# A minibinder for a Nocardioides NYN domain-containing protein

This site on an NYN domain-containing protein from Nocardioides posed a double chemical problem: a strand edge offered backbone hydrogen bonds, while the neighbouring helix presented greasy side chains among polar ones. An 82-residue minibinder had to accommodate both. All structures and binding effects here came from computation, not measurement.

Target sequence: MSSNLAAVLPLKAAHSPRGRQLILVDIENVVGGAVLTPAAARWARTQIESVLSVRADDHVVIGMSHVGLFDSALAWPGKKYVVNSGPNGADLALLAEMESVRVERYDEVVLVSGDGIFTEAVSALIDRGARVTVLTHRAHCSKRLRLAAHETVDLQPGHNISSDNGAAR

Starting binder: SNNTIYIYNIPKGQSKEAGVIYLINALSRQLAITREEEAELAEAGGSEEDEEERARLARLRRLLIYLIRRARRILRRIRAAQ

Folding the sequences together gives this model.
Amino acid sequence: MSSNLAAVLPLKAAHSPRGRQLILVDIENVVGGAVLTPAAARWARTQIESVLSVRADDHVVIGMSHVGLFDSALAWPGKKYVVNSGPNGADLALLAEMESVRVERYDEVVLVSGDGIFTEAVSALIDRGARVTVLTHRAHCSKRLRLAAHETVDLQPGHNISSDNGAAR
Amino acid sequence: SNNTIYIYNIPKGQSKEAGVIYLINALSRQLAITREEEAELAEAGGSEEDEEERARLARLRRLLIYLIRRARRILRRIRAAQ
Repeated sequence: MSSNLAAVLPLKAAHSPRGRQLILVDIENVVGGAVLTPAAARWARTQIESVLSVRADDHVVIGMSHVGLFDSALAWPGKKYVVNSGPNGADLALLAEMESVRVERYDEVVLVSGDGIFTEAVSALIDRGARVTVLTHRAHCSKRLRLAAHETVDLQPGHNISSDNGAAR
Repeated sequence: SNNTIYIYNIPKGQSKEAGVIYLINALSRQLAITREEEAELAEAGGSEEDEEERARLARLRRLLIYLIRRARRILRRIRAAQ
């Protein structure tokens, strides 16, 4: 007879990976603005990892403007960073990754963003045989995007920490 | 025309100093590629599409130079605090 150890094991991951993941992170969408501090980058990583199991063989691509490069890369090392600062630049950089992805290399594609700009790219990935999950803040997810994905997973409600950036001179 | 900078596989477990040195090296490689593309396009000619591409590459070069300078300032601050 086992002890009651099973009663203390938490059921905590909101999303269990289906295999090898490609994880595309719109980090500015998670933060609610540009990543202006190390704390904002750490917070975004913590929010994502609280609901998504990120493993060593998963591919993580993080998109941002140049403003957030150093804070993001140092707070979340060992990943691919795509940096574009033009209008919708981070979104465009991630869209290019979605267009070029070899979907057969992954059991799942996870998009961390609620932005509707990704809707057609999600549909195209699905047409190419990918399984696509969207991970985002519930209140800020485009309806079109939610309807396009196989599954949506909600990030925990959080505060906007981008206002912490004002202390630097 | 895509002004995306790609940074790959910053090693885990390195000190903050080593991480910043890695970023400087990665940005410098991108800058070298951008300059080589500028040089090749300068030989190609003067079509309107070529002029737009030259302008794109020049903006990317200036951004990369700015980021490298910023990373070097960060590195100096890290070293001064040691």

Each trial made replacements in the incumbent, the best binder so far, and was compared with it.

## 1. N2A + L23F + R70E

The binder's Asn2 grazed the target's Asn84, while Leu23 and Arg70 lay against target Phe70, Leu23 also reaching Leu74. Together, the replacements greatly worsened predicted binding. Phe23 spread over target Leu69, Phe70, Ala73 and Tyr81, but Glu70 scarcely met Phe70. Added bulk or reversed charge might have been responsible.

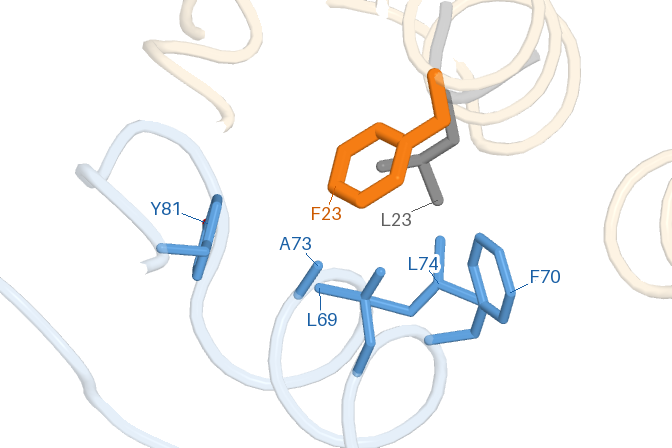
L23F near target Leu69, Phe70, Ala73, Leu74 and Tyr81, with the old side chain gray, the new orange and the target blue. These views use one predicted model apiece and draw its polar contacts as dashes; the discussion ignores those that don't recur across predictions.

## 2. L23I + Q30E

Binder Leu23 touched target Phe70 and Leu74; Gln30 had no lasting partner. The model rated this a poorer binder than the incumbent. Glu30 stayed unpaired and Ile23 kept only Phe70, a loss perhaps uncompensated in this pose.

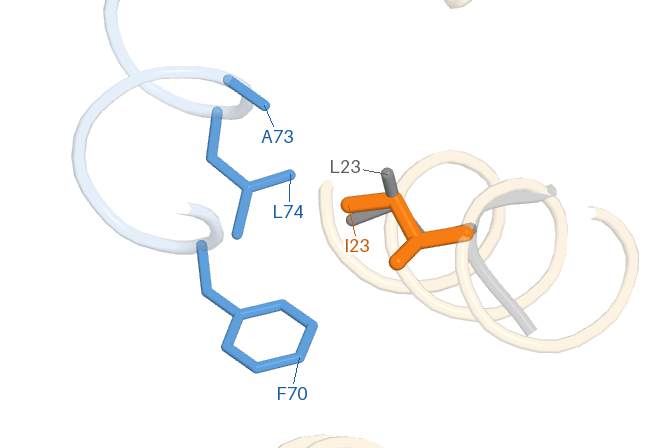
L23I near target Phe70, Ala73 and Leu74.

## 3. I7T + I74L

Binder Ile7 touched target Leu69 and Tyr81, pairing with the latter's backbone; Ile74 met target Phe70. The computed verdict was improvement, and both replacements were kept. Leu74 retained Phe70, but the pose shifted: Thr7 lay against target Lys80, and binder Tyr8 now paired with Tyr81. This new strand register may have fitted better.

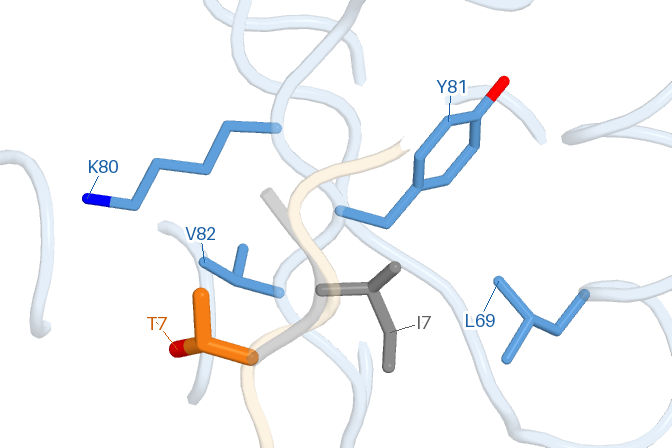
I7T near target Leu69, Lys80, Tyr81 and Val82.

## 4. Y6F + P11V + L27E

Binder Tyr6 rested on target His66 and bonded to Val83's backbone, Pro11 bonded to Gly78's backbone, and Leu27 brushed Leu69. The combination sharply worsened predicted binding. No reliable pose emerged, leaving the cause unclear.

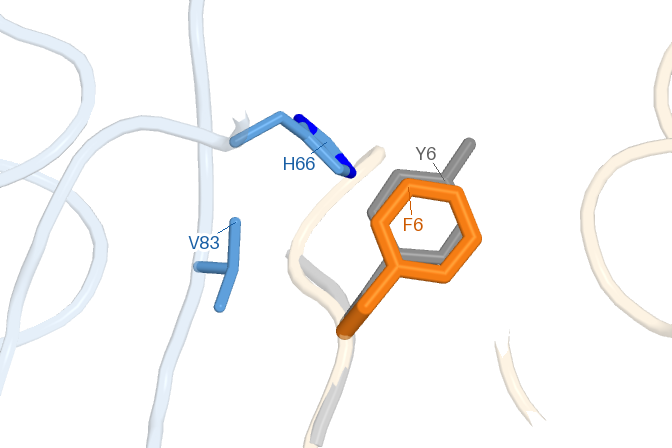
Y6F near target His66 and Val83.

## 5. L64K + L67F

Binder Leu67 leaned on target His66, which Leu64 only skimmed. This pair was expected to bind far more poorly than the incumbent. The model could not place it with confidence; a charge and a bulky ring may have crowded this patch.

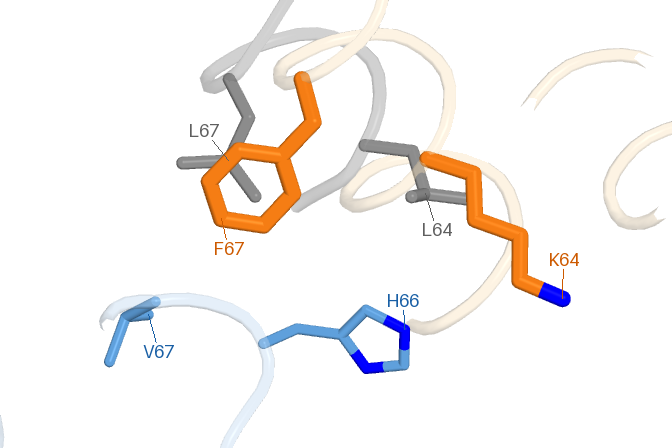
L67F and L64K near target His66 and Val67.

## 6. L64Q + L67M

The same binder leucines beside target His66 were replaced. The predicted verdict was severe impairment. Gln64 found no partner, and although Met67 reached target His66, Val67 and Phe70, binder Tyr8 lost its packing and hydrogen bond with His66. That loss possibly outweighed the gains.

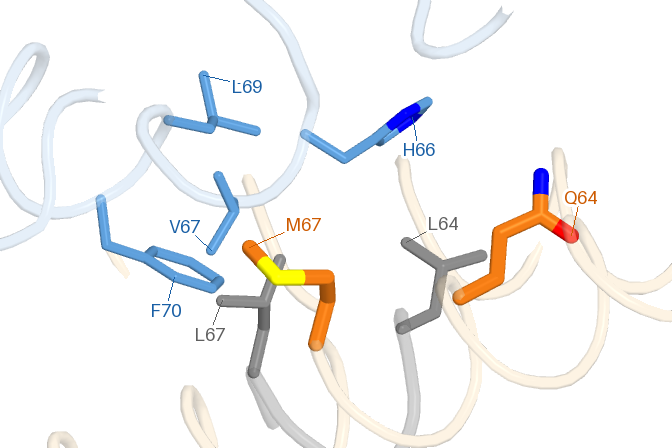
L67M and L64Q near target His66, Val67, Leu69 and Phe70.

## 7. Y8F

Binder Tyr8 hydrogen-bonded to target His66, nestled against His66, Leu69 and Val83, and paired with Tyr81's backbone. Removing its hydroxyl greatly weakened modelled binding. Phe8 merely grazed target Lys79, and binder Ile10 lost its contacts with Lys79 and Tyr81. The hydroxyl probably helped hold the strand in place.

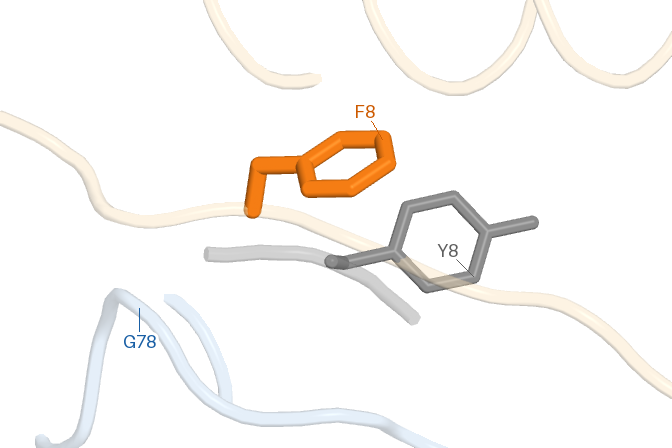
Y8F near target Gly78, with the old binder laid onto the new pose.

## 8. I5L + Y6L + R70I

Binder Ile5 touched target Asn84 and Ala93, Tyr6 met His66 and Val83, and Arg70 lay on Phe70 while forming a salt bridge with Asp71. The result was a far poorer predicted binder. Leu5 traded Asn84 for Val82, Leu6 kept only the backbone bond, and Ile70 only the packing. Binder Tyr8 also left His66, so several losses plausibly added up.

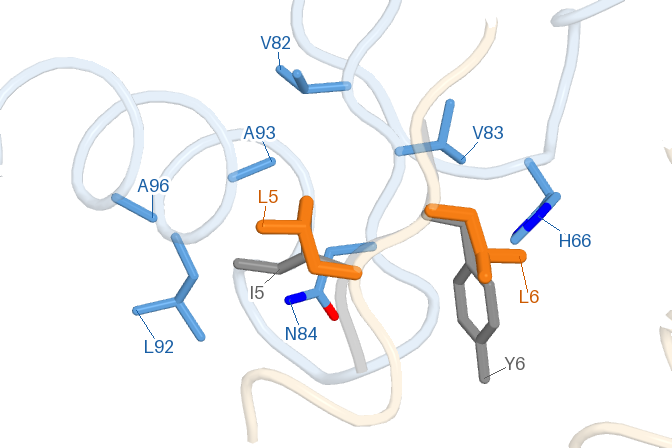
I5L and Y6L near target His66, Val82, Val83, Asn84 and Ala93.

## 9. T4Y

Binder Thr4 hydrogen-bonded to target Asn84. With tyrosine introduced, the computed verdict was impairment. Tyr4 bonded to Asn84 through its backbone, and its ring gained no packing, suggesting that bulk offered little here.

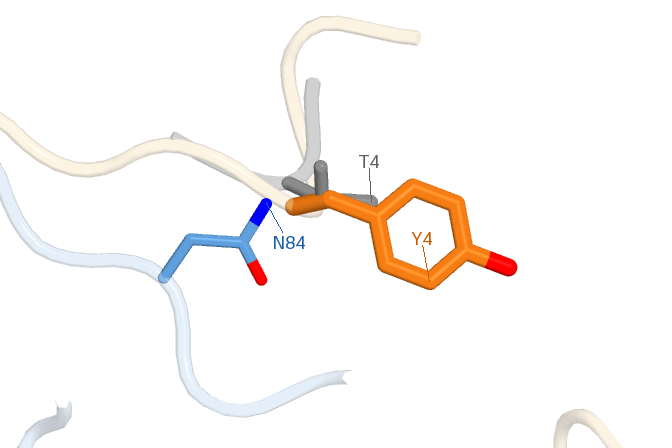
T4Y near target Asn84.

## 10. G19L

Binder Gly19 only just reached target Leu74. Leucine improved predicted binding and joined the incumbent. It settled against target Leu74 and Pro77, probably covering hydrophobic surface that glycine had left exposed.

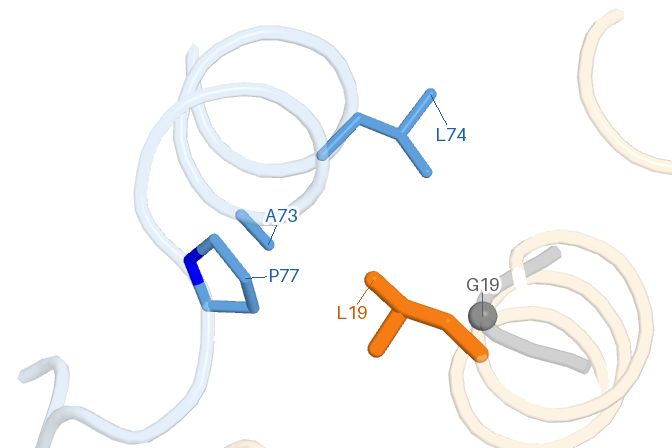
G19L near target Ala73, Leu74 and Pro77.

## 11. N2S + A26V + Q30E

Binder Asn2 and Ala26 had no stable partners, and Gln30 brushed target His66. The model favored this binder over the incumbent, so all three replacements stayed. Ser2 skimmed target Asn84, while Val26 and Glu30 made no lasting contact. The contacts did not explain the gain.

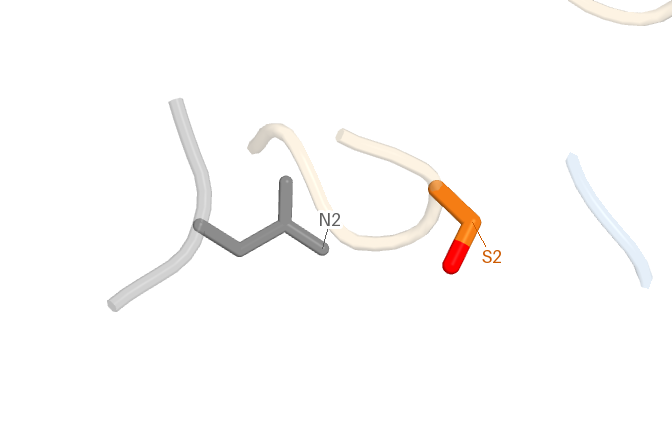
N2S, with the old binder laid onto the new pose and no target residue close enough to draw.

## 12. L67Q

Binder Leu67 sat against target His66. With glutamine there, the predicted verdict was impairment. Gln67 hydrogen-bonded to target Val67's backbone but left His66; that bond alone apparently did not repay the lost packing.

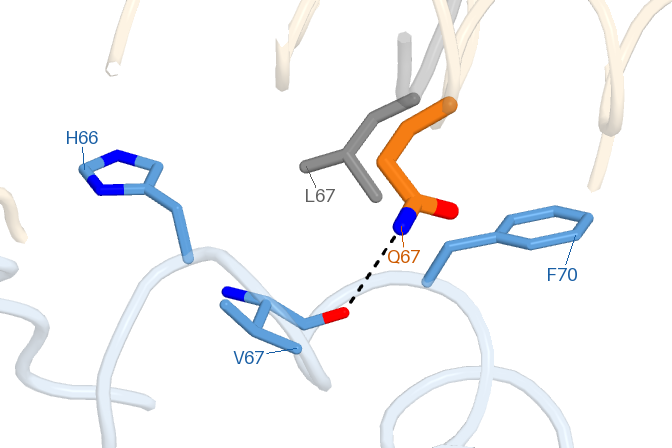
L67Q near target His66, Val67 and Phe70.

## 13. T4L + I5S + S28L

Binder Thr4's backbone bonded to target Asn84, Ile5 touched Asn84 and Ala93, and Ser28 had no steady partner. These replacements worsened computed binding. Ser5 hydrogen-bonded to Asn84, Leu4 grazed target Val83 and Asn84, and Leu28 remained unengaged. Lost packing, at position 5 and between binder Tyr8 and target His66, may have contributed.

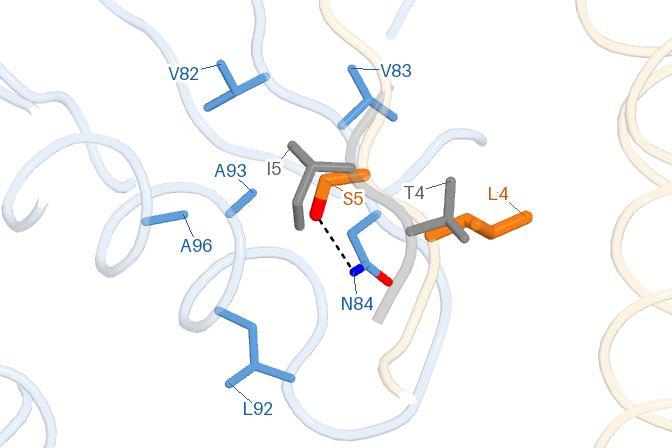
I5S and T4L near target Val83, Asn84 and Ala93.

## 14. T4E + L67Q

Binder Thr4 held target Asn84 through its backbone, and Leu67 touched target His66. The pair was predicted to bind less well than the incumbent. Gln67 again bonded to target Val67's backbone, while Glu4 lost the Asn84 bond. Since L67Q alone had also fared worse, Glu4's share was uncertain.

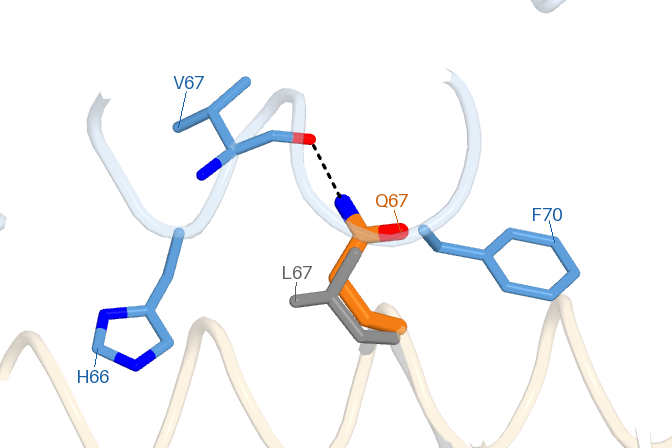
L67Q near target His66, Val67 and Phe70.

## 15. L23I + R54K + L67Q

Binder Leu23 covered target Phe70, Ala73 and Leu74, Leu67 touched His66, and Arg54 had no regular partner. The computed verdict was improvement, and all three were retained. Ile23 kept only Phe70 and Lys54 stayed unpaired, but Gln67 now packed against target Leu36 and hydrogen-bonded to both Asp71 and Val67's backbone. Binder Lys16 reached target Leu74, while Leu27 and Glu30 met His66. L23I and L67Q had each appeared in poorer designs, so the combination probably seated the helices differently.

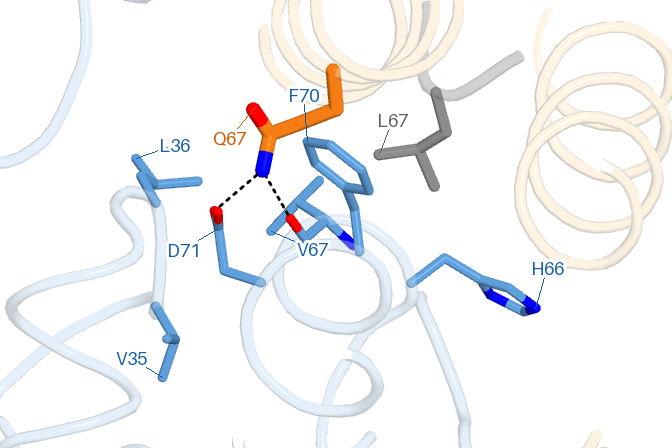
L67Q near target Leu36, His66, Val67, Phe70 and Asp71.

## What the predictions favored

The best design came from trial 15 and carried N2S + I7T + G19L + L23I + A26V + Q30E + R54K + L67Q + I74L. It had a confidently modelled interface and far better predicted binding than the start.

Final binder: SSNTIYTYNIPKGQSKEALVIYIINVLSRELAITREEEAELAEAGGSEEDEEEKARLARLRRLLIYQIRRARRLLRRIRAAQ

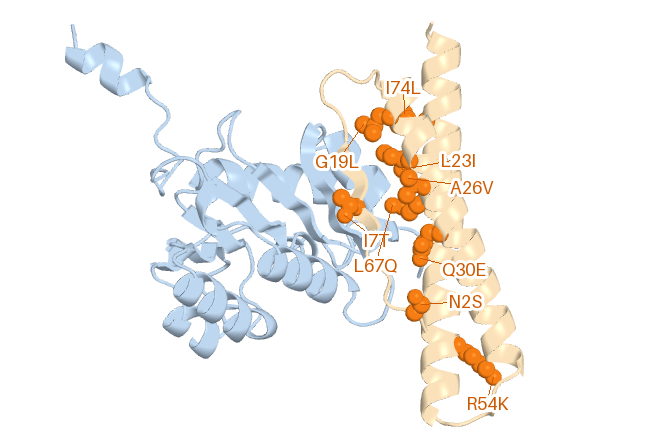
The final complex, with the target pale blue, the binder pale orange and side chains that differ from the start as orange spheres.

The predictions favored a binder strand pairing through Tyr6, Tyr8 and Ile10 with the target's backbone from Gly78 to Val83. Position 8 needed tyrosine, with its hydroxyl available to target His66. Aliphatic side chains suited binder position 19 against target Leu74, positions 23 and 74 against Phe70, and position 5 against Ala93.

Polar groups were favored where they found partners: binder Arg70 with target Asp71, and Gln67 only when it reached Asp71 and Leu36 as well as Val67. The clearest things to avoid were removing the binder's Tyr8 hydroxyl and placing tyrosine at position 4. Replacing binder Tyr6, Leu64 or Arg70 also accompanied large predicted losses, though always alongside other changes.